# Minibinder against the damage-inducible protein DinB

Whether each mutation strengthened, weakened or left binding unchanged was judged by computation, as were all the structures; nothing here was measured.

Target (DinB, bacterial): MSASEPTLQLWRTQARYNSWMNDNLFESCASLTDEQRKRNLGAFFASIHGTLNHLLLADRVWLGRIRGEPFAVTSLDQELYGDFDTLRHERQLTDASLTRLVAEFGCDDLARVVSYRRISGGEAKALPLPVLMTHLFNHQIHHRGQLTTLLSQLGVDYGATDLIAMPGELL

Starting binder: MRERLKRLSDEEARRVKRELVAKLRAAGGDINALSPDDQLAIRIIYAYMEEQGESGEFDRALALAQ

Modelled complex:
Amino acid sequence: MSASEPTLQLWRTQARYNSWMNDNLFESCASLTDEQRKRNLGAFFASIHGTLNHLLLADRVWLGRIRGEPFAVTSLDQELYGDFDTLRHERQLTDASLTRLVAEFGCDDLARVVSYRRISGGEAKALPLPVLMTHLFNHQIHHRGQLTTLLSQLGVDYGATDLIAMPGELL
Amino acid sequence: MRERLKRLSDEEARRVKRELVAKLRAAGGDINALSPDDQLAIRIIYAYMEEQGESGEFDRALALAQ
């Protein structure tokens, strides 16, 4: 398996970016009180805590589908963890799991099709793994954008979020 | 209500989405101006529509509060 396969290298870089950005944003959130993190600021998932929970839930759902080991949830709005320190730790475990997953992919995985059923029920779906990996990373960025808006409303400077601002050794 | 919203067919969920989006637009994108029941419904339906790639109308309606 060639180490120069560009798609696999991009996914590895994106997984490193995911961990780096989550660590930074959780540090920013740790500067707030628990009341502030749980304050309903009018987001779709109400609060900073709700948005962080949705990010973790969605990542675990997709990782489970990709691994063929479905992550059990009753609804897509489910709160996984009410305690911030527990949520932070579980985020770190999930980020490590994603990094490990993309490190193990080889060229054969680029042609893989992933079959899954939606949590909302209904039709079974089958999509190419590269499409699902792109969706996973795009979904993370989308909701991290909602999160940084909430942090700004509370006056928190959350720092740089561009991928190209990541330390060079991680690029 | 929560249990009913979790069991909607795709077509029923799209209809409820259209109703909630209309309410959110009428509120100028301010989710907190809506009833507690509508706020819960938005959270549940937004998450399910997102899984289907059909949540964009919610995002546009929320932007009205900017």
């Amino acid at each position: 398996m060639s180490a120069s396969e560009p798609t696999l290298q991009l996914w590895r870089t994106q997984a490193r970016y995911n961990s780096w950005m989550n660590d930074n944003l959780f540090e920013s959130c740790a500067s707030l009180t628990d009341e502030q993190r749980k304050r309903n600021l009018g987001a779709f998932f109400a609060s900073i805590h709700g948005t962080l929970n949705h990010l973790l839930l969605a990542d675990r759902v997709w990782l489970g589908r990709i691994r063929g080991e479905p992550f059990a949830v009753t609804s897509l709005d489910q709160e996984l963890y009410g305690d911030f320190d527990t949520l932070r730790h579980e985020r770190q475990l999930t980020d490590a799991s994603l990094t490990r997953l993309v490190a193990e992919f080889g060229c054969d995985d680029l042609a893989r099709v992933v079959s899954y059923r939606r949590i909302s029920g209904g039709e079974a779906k089958a999509l190419p793994l590269p499409v699902l990996m792109t969706h996973l990373f795009n979904h993370q960025i989308h909701h991290r954008g909602q999160l940084t808006t909430l942090l700004s409303q509370l006056g928190v400077d959350y720092g740089a979020t561009d991928l190209i601002a990541m330390p060079g050794e991680l690029l | 209500m929560r249990e009913r919203l979790k069991r909607l067919s795709d077509e029923e969920a799209r209809r409820v989405k259209r109703e909630l989006v209309a309410k959110l637009r009428a509120a100028g994108g301010d989710i907190n101006a809506l009833s507690p029941d509508d706020q819960l419904a938005i959270r549940i339906i937004y998450a399910y529509m997102e899984e289907q790639g059909e949540s964009g109308e919610f995002d546009r309606a929320l932007a009205l509060a900017q």

## Arg2 to glycine, Ile42 to methionine, Arg43 to glutamate, Tyr46 to phenylalanine

The first candidate carried glycine in place of Arg2 in helix 1, and, in helix 3, methionine in place of Ile42, glutamate in place of Arg43 and phenylalanine in place of Tyr46. It came out far behind the starting design in the prediction, so the start remained the current lead. There, Arg2 and Arg43 both formed salt bridges with the target's Asp77, Ile42 packed against its Phe44, and Tyr46 lay on Phe44, Phe45 and His143 while hydrogen bonding to His142 and Gln146. The model could not place the new binder with confidence, so its contacts are unknown. A likely contributor is charge: Glu43 would put a negative group where a positive one had faced Asp77.

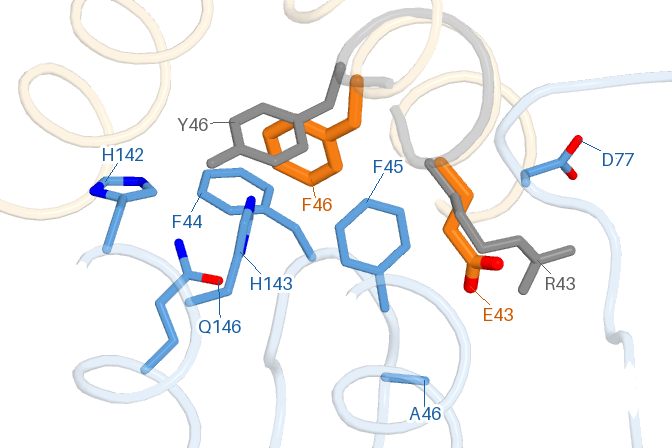
Glutamate in place of Arg43 and phenylalanine in place of Tyr46, laid onto the earlier design's pose, with old side chains gray, new ones orange and target residues including Phe44, Asp77 and His142 blue. These views use one predicted model apiece and draw its polar contacts as dashes; a bond that most other predictions lack is treated as absent in the text.

## Tyr48 to methionine, Gln52 to aspartate, Leu62 to valine

This candidate had methionine in place of Tyr48 and aspartate in place of Gln52, both in helix 3, and valine in place of Leu62 in helix 4. Its predicted binding was level with the lead's, and the starting design was kept. Tyr48 had packed on the target's Ser75, Leu76 and Ser120; Met48 kept only Ser120. Gln52 had hydrogen bonded to Arg118, whereas Asp52 formed salt bridges with Arg118 and Lys125, as its negative charge would allow. Val62 still packed on Phe44, while the binder's Glu50 lost its packing on His139. Gains and losses may have roughly cancelled.

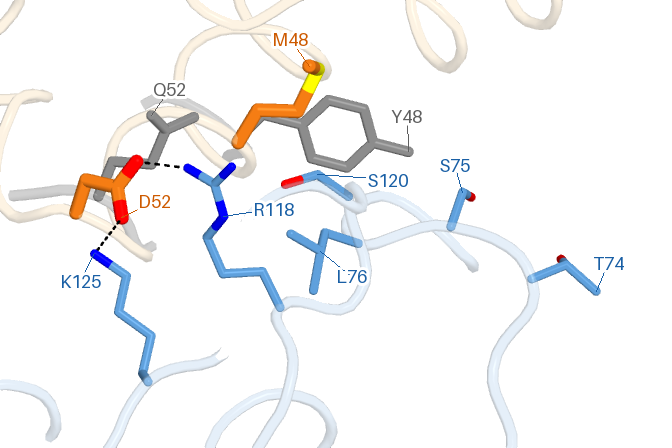
Methionine in place of Tyr48 and aspartate in place of Gln52, near the target's Ser75, Leu76, Arg118, Ser120 and Lys125.

## Arg4 to phenylalanine, Lys6 to isoleucine, Arg43 to serine

Here phenylalanine stood in place of Arg4 and isoleucine in place of Lys6, both in helix 1, with serine in place of Arg43 in helix 3. The trio was predicted to diminish binding severely, and the lead did not change. Arg4 had made no steady contact with the target, Lys6 had packed on its Ser75, and Arg43 had paired with Asp77 and packed on Phe45. No trustworthy arrangement emerged for the new side chains. Uncharged Ser43 could not replace the salt bridge to Asp77, which may be part of the cause, though the three mutations were not separated.

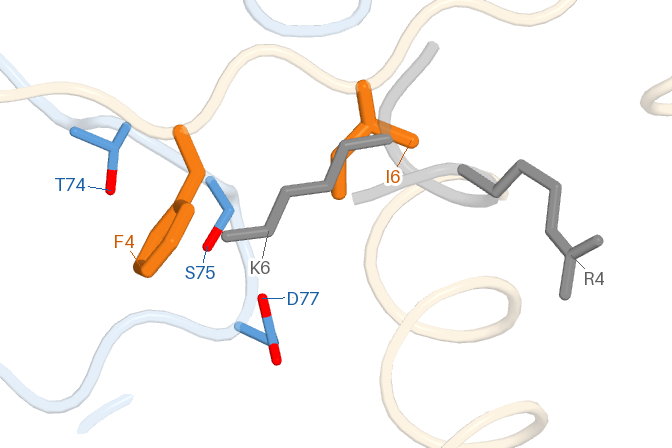
Phenylalanine in place of Arg4 and isoleucine in place of Lys6, laid onto the earlier design's pose, near the target's Thr74, Ser75 and Asp77.

## Asp10 to phenylalanine, Tyr46 to tryptophan, Ala47 to leucine

The mutations were phenylalanine in place of Asp10 in helix 2, and tryptophan in place of Tyr46 and leucine in place of Ala47 in helix 3. Far behind in the prediction, this candidate left the starting design in the lead. Asp10 had formed a salt bridge with the target's Arg118, Tyr46 had combined ring packing with hydrogen bonds to His142 and Gln146, and small Ala47 had sat against Phe45 and Leu76. The modelled complex was too uncertain to show what replaced them. One plausible factor is the loss of Asp10's charge opposite Arg118; the larger residues at 46 and 47 could equally have contributed.

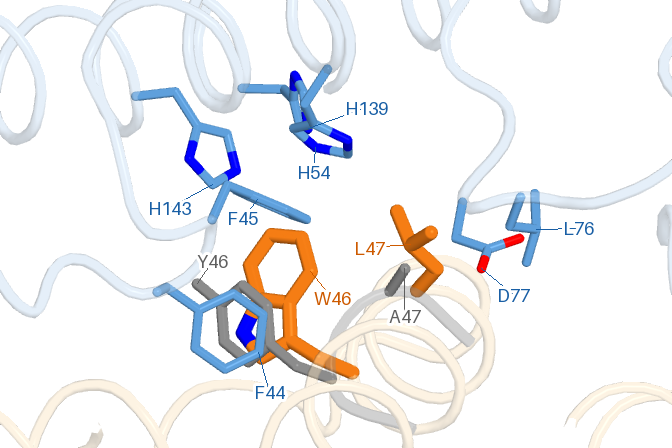
Tryptophan in place of Tyr46 and leucine in place of Ala47, near the target's Phe44, Phe45, Leu76 and His143.

## Asn32 to aspartate, Ala47 to isoleucine, Gln52 to leucine

Aspartate replaced Asn32 in the loop before helix 3, while isoleucine replaced Ala47 and leucine replaced Gln52 within that helix. Predicted binding fell sharply, and the lead stayed put. Asn32 had hydrogen bonded to the target's Asn40, Ala47 had packed on Phe45 and Leu76, and Gln52 had both touched and hydrogen bonded to Arg118. The new contacts could not be resolved. Leu52 has no polar group to offer Arg118, a probable cost, but any of the three mutations might have done the damage.

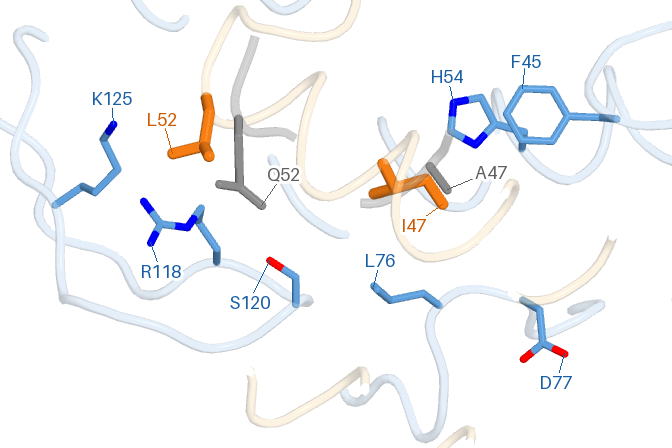
Isoleucine in place of Ala47 and leucine in place of Gln52, near the target's Phe45, Leu76, Arg118 and Lys125.

## Gln52 to aspartate, Asp59 to glutamate

This candidate paired aspartate in place of Gln52 in helix 3 with glutamate in place of Asp59 in helix 4. The prediction put it on a par with the lead, so neither mutation was carried forward. Asp52 again formed salt bridges with the target's Arg118 and Lys125. Asp59 had only grazed the target, and the longer Glu59 hydrogen bonded to His142. Lys6 also gained a hydrogen bond to the backbone of Thr74. Against that, Gln39 lost its hydrogen bond to Asn40 and Tyr46 lost the one to His142, which may explain the even result.

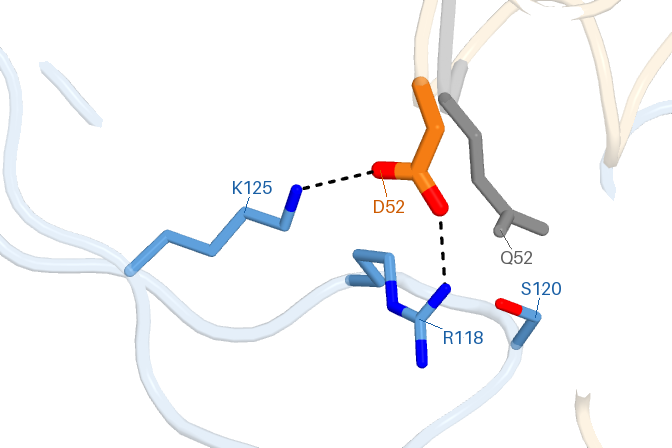
Aspartate in place of Gln52, near the target's Arg118, Ser120 and Lys125.

## Tyr48 to methionine, Gln52 to aspartate, Asp59 to glutamate

Methionine in place of Tyr48 now joined aspartate in place of Gln52 and glutamate in place of Asp59, again on the starting design. The candidate came out ahead in the prediction and became the current lead, carrying all three mutations. Asp52 formed its salt bridges with the target's Arg118 and Lys125, and Glu59 both packed on Phe44 and hydrogen bonded to His142. Met48 kept only Ser120. Since the pair without Met48 had merely drawn level, methionine seemed to help in this setting, yet its own contacts do not show why.

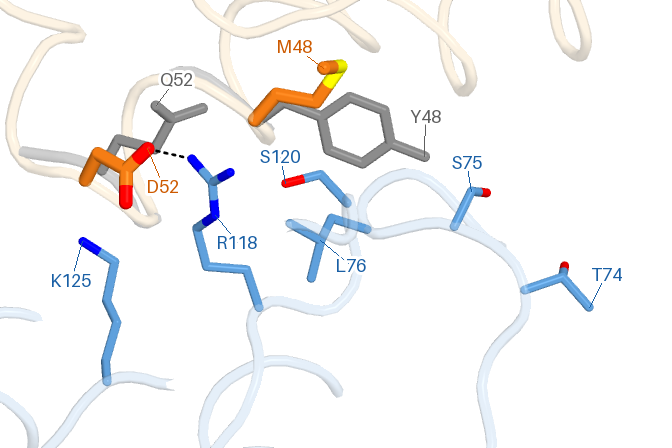
Methionine in place of Tyr48 and aspartate in place of Gln52, near the target's Ser75, Leu76, Arg118, Ser120 and Lys125.

## Arg2 to tyrosine, Ile31 to tryptophan, Tyr46 to methionine, Asp52 to tyrosine

Four mutations were made to the new lead: tyrosine in place of Arg2 in helix 1, tryptophan in place of Ile31 in the loop, and methionine in place of Tyr46 and tyrosine in place of Asp52 in helix 3. Together they were predicted to diminish binding by a large margin, and the lead was retained. Arg2 had paired with the target's Asp77, Ile31 and Tyr46 had packed on Phe44, and Asp52 had paired with Arg118 and Lys125. The prediction gave no dependable position for the replacements. Losing charged partners at 2 and 52 probably hurt, though the shares cannot be divided.

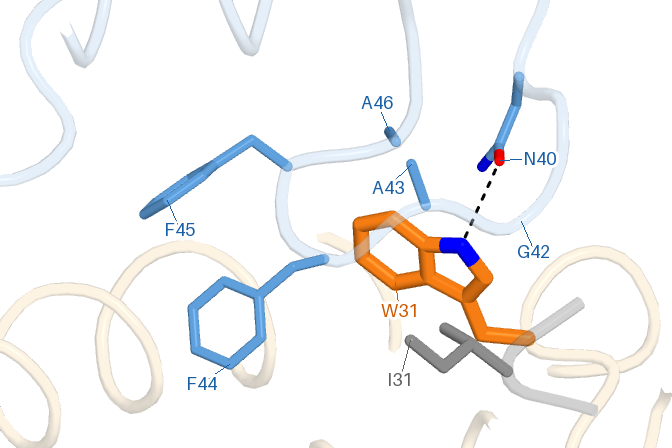
Tryptophan in place of Ile31, near the target's Asn40, Gly42, Phe44 and Phe45.

## Ala47 to valine, Leu62 to phenylalanine

Valine took the place of Ala47 in helix 3, and phenylalanine that of Leu62 in helix 4. This candidate fell behind the lead, which was kept. Phe62 spread its packing over the target's Gly42, Ala43 and Phe44, but Val47 lost its hold on Phe45 and only brushed His54 and Leu76. Elsewhere, Asn32 lost a hydrogen bond to the backbone of Asn40, Glu50 its packing on His143, and Glu51 its packing on Leu76. Valine's extra bulk at a tight spot may have disturbed the fit, outweighing what Phe62 gained.

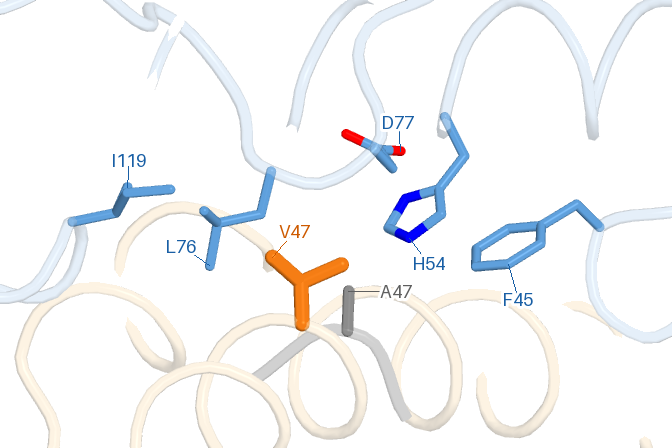
Valine in place of Ala47, near the target's Phe45, His54, Leu76 and Asp77.

## Asn32 to aspartate, Asp52 to arginine

Aspartate in place of Asn32 in the loop was combined with arginine in place of Asp52 in helix 3. The result was a steep predicted loss, and the lead was unchanged. Asn32 had hydrogen bonded to the target's Asn40, side chain and backbone alike, and Asp52 had formed salt bridges with Arg118 and Lys125. No reliable pose was available for comparison. Arg52 would bring positive charge to a positively charged patch, so repulsion is a reasonable suspicion, with Asp32 a possible accomplice.

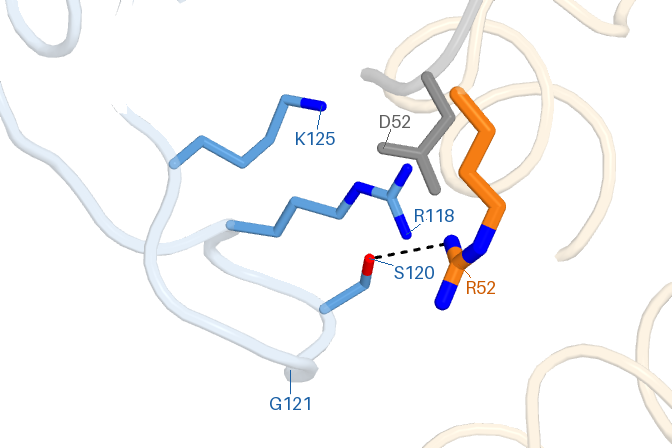
Arginine in place of Asp52, near the target's Arg118, Ser120, Gly121 and Lys125.

## Lys6 to isoleucine, Leu40 to glutamate

Isoleucine replaced Lys6 in helix 1, and glutamate replaced Leu40 in helix 3. The pair was predicted to boost binding, and both mutations passed into a new lead. Ile6 still packed on the target's Ser75 but gave up the lysine's hydrogen bond to the backbone of Thr74. Leu40 had scarcely met Asp77, and Glu40 made no steady contact. Arg2 gained a hydrogen bond to Ser75. A charged residue may simply suit position 40, which lies largely off the target, better than a greasy one.

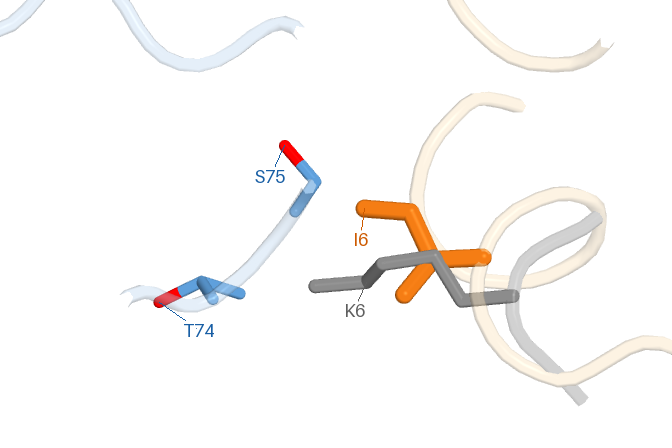
Isoleucine in place of Lys6, near the target's Thr74 and Ser75.

## Arg15 to glutamate, Asp30 to arginine, Met49 to alanine, Leu62 to valine

The mutations were glutamate in place of Arg15 in helix 2, arginine in place of Asp30 in the loop, alanine in place of Met49 in helix 3 and valine in place of Leu62 in helix 4. The candidate came out ahead and took over as lead with all four. The first three positions touched nothing steadily on the target before or after, and Val62 packed on Phe44 as Leu62 had. Ile31 and Asn32 gained packing on Gly42, while Asn32 lost its hydrogen bonds to Asn40 and Ile42 its packing on Phe44. These contacts do not explain the improvement.

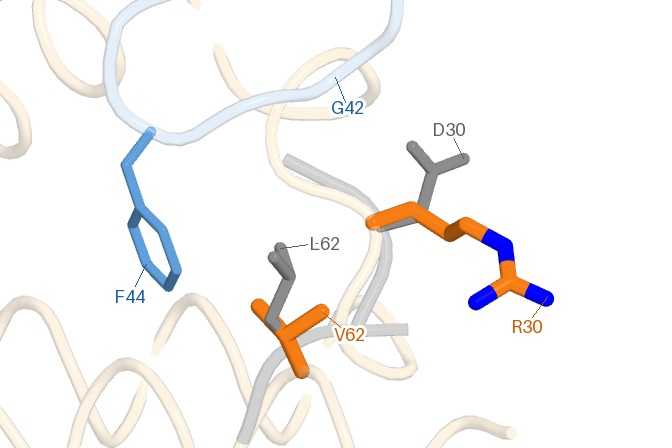
Valine in place of Leu62 and arginine in place of Asp30, near the target's Gly42 and Phe44.

## Arg2 to lysine, Phe58 to leucine

Lysine stood in for Arg2 in helix 1 and leucine for Phe58 in helix 4. Predicted binding dropped, and the lead held. Lys2 preserved both the salt bridge with the target's Asp77 and the hydrogen bond to Ser75. Leu58 still packed on Phe44, Ile42 regained packing there, and Asp52 packed on Arg118. With so much retained, the listed contacts do not account for the loss; the missing aromatic ring at 58, facing Phe44, is one possibility.

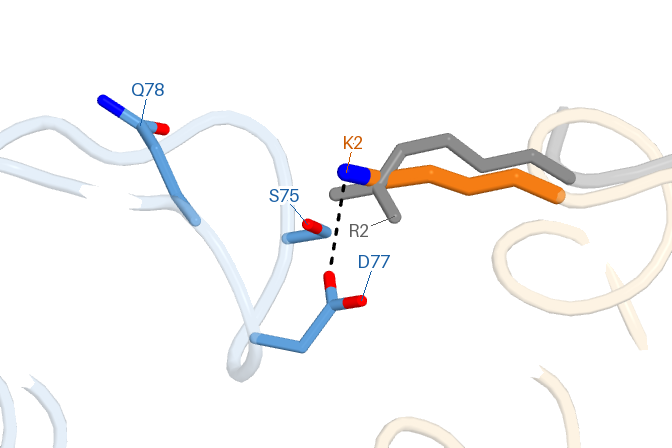
Lysine in place of Arg2, near the target's Ser75, Asp77 and Gln78.

## Ile31 to valine, Ile44 to threonine, Glu51 to leucine, Phe58 to methionine

This candidate carried valine in place of Ile31 in the loop, threonine in place of Ile44 and leucine in place of Glu51 in helix 3, and methionine in place of Phe58 in helix 4. It landed far behind in the prediction, leaving the lead as it was. Ile31 and Phe58 had packed on the target's Phe44, and Ile44 on Asp77. Glu51 had paired with Arg65 and hydrogen bonded to the backbone of Ile119 and Ser120. The new interface could not be read with any assurance. Leu51 cannot form that salt bridge, a likely but not isolated cause.

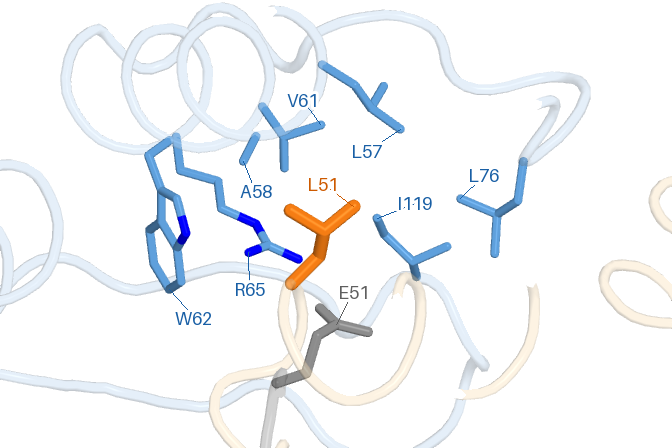
Leucine in place of Glu51, near the target's Trp62, Arg65, Leu76 and Ile119.

## Glu59 to histidine, Val62 to isoleucine

Both mutations lay in helix 4: histidine in place of Glu59 and isoleucine in place of Val62. The candidate trailed the lead, which stayed in place. His59 and Ile62 each kept packing on the target's Phe44, but the hydrogen bond from position 59 to His142 disappeared. Tyr46 lost its hydrogen bond to Gln146 and Asp52 its salt bridge with Lys125, although Asn32 regained hydrogen bonds to Asn40. Losing the glutamate's negative, hydrogen-bonding group probably mattered more than the change at 62, but the two were not tested apart.

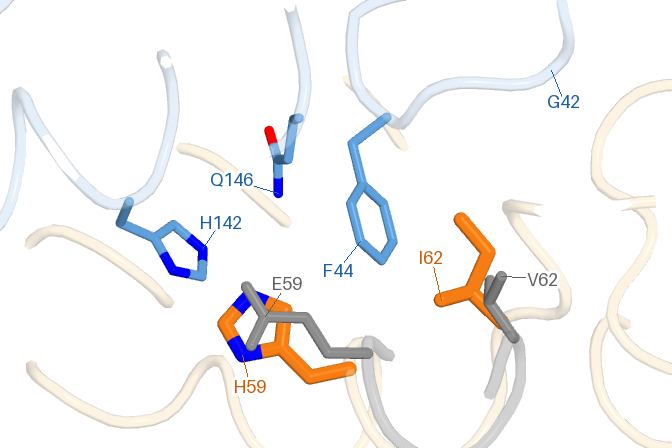
Histidine in place of Glu59 and isoleucine in place of Val62, near the target's Phe44, His142 and Gln146.

## Glu51 to aspartate, Ser55 to alanine

Aspartate replaced Glu51 in helix 3, and alanine replaced Ser55 in helix 4. Predicted binding improved, and both mutations entered a new lead. Asp51 kept the salt bridge with the target's Arg65, the packing on Leu76 and Arg118, and the hydrogen bond to the backbone of Ile119, losing only the one to Ser120. Position 55 made no steady contact either way. Ile42, Ala47 and Met48 gained packing on Phe44, Asp77 and Ser75 respectively, while Arg2 lost its hydrogen bond to Ser75 and Asp52 its salt bridge with Lys125. Keeping the negative charge at 51 fits the result, but does not explain the gain.

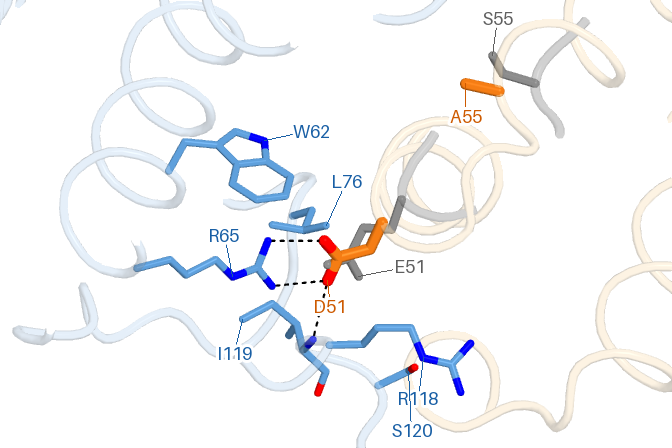
Aspartate in place of Glu51 and alanine in place of Ser55, near the target's Arg65, Leu76, Arg118 and Ile119.

## Asp10 to glycine, Ile42 to tyrosine, Glu59 to valine

Glycine in place of Asp10 in helix 2 came with tyrosine in place of Ile42 in helix 3 and valine in place of Glu59 in helix 4. The prediction placed this candidate far behind, and the lead stood. Asp10 had paired with the target's Arg118, Ile42 had packed on Phe44, and Glu59 had packed on Phe44 and His142 while hydrogen bonding to His142 and Gln146. The replacements' contacts remained unclear. Gly10 and Val59 both remove a negative charge that had a polar partner, which may account for some of the loss.

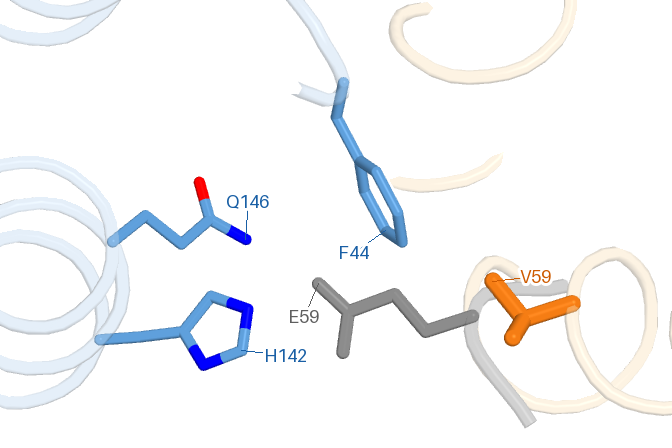
Valine in place of Glu59, near the target's Phe44, His142 and Gln146.

## Final design

The best design overall was the lead set by aspartate at 51 and alanine at 55, built on the earlier accepted mutations. It was predicted to bind far better than the start, with a confident modelled interface.

Final binder: MRERLIRLSDEEAREVKRELVAKLRAAGGRINALSPDDQEAIRIIYAMAEDDGEAGEFERAVALAQ

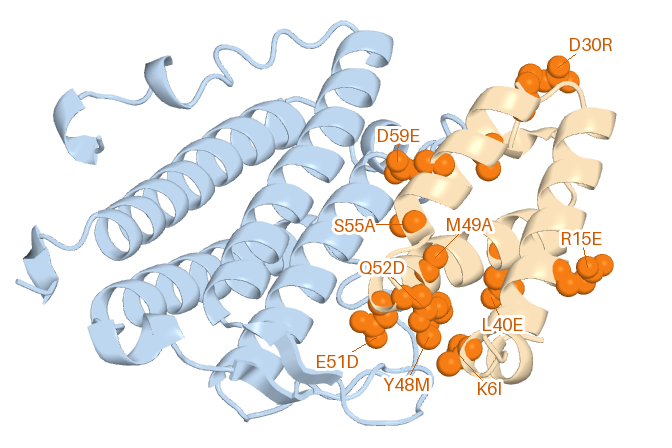
The whole final complex, with the target pale blue, the binder pale orange and the side chains that differ from the start shown as orange spheres.

## What this target wants from a binder

The predictions favor a greasy surface over the target's Phe44, supplied by Ile31, Ile42, Phe58 and Val62. Phenylalanine at 58 outdid leucine and methionine, though always in mixed sets. Tyrosine at 46 deserves to stay: it combines ring packing with a hydrogen bond to Gln146, and candidates with phenylalanine, tryptophan or methionine there all fell far behind, always alongside other mutations. Next to it, alanine at 47 is the safest choice, since valine, isoleucine and leucine each appeared in losing candidates.

Around this core, charge should be matched. Negative residues suit positions 10, 51 and 52, facing the target's Arg118 and Arg65, and glutamate at 59 suits His142 and Gln146. Arginine at 2 suits Asp77; lysine kept that contact but came in a weaker candidate. Arginine at 43 also looks worth keeping, although in the final model it packs on Phe45 rather than pairing with Asp77. Asparagine at 32 is better left alone, as aspartate there featured only in heavy predicted losses.

What to avoid is positive or purely greasy side chains opposite Arg118, negative ones near Asp77, and added bulk at 47. Positions off the target, such as 15, 30, 40, 49 and 55, tolerated change and may even have helped, but their mutations always came in company, so their separate worth is unsettled.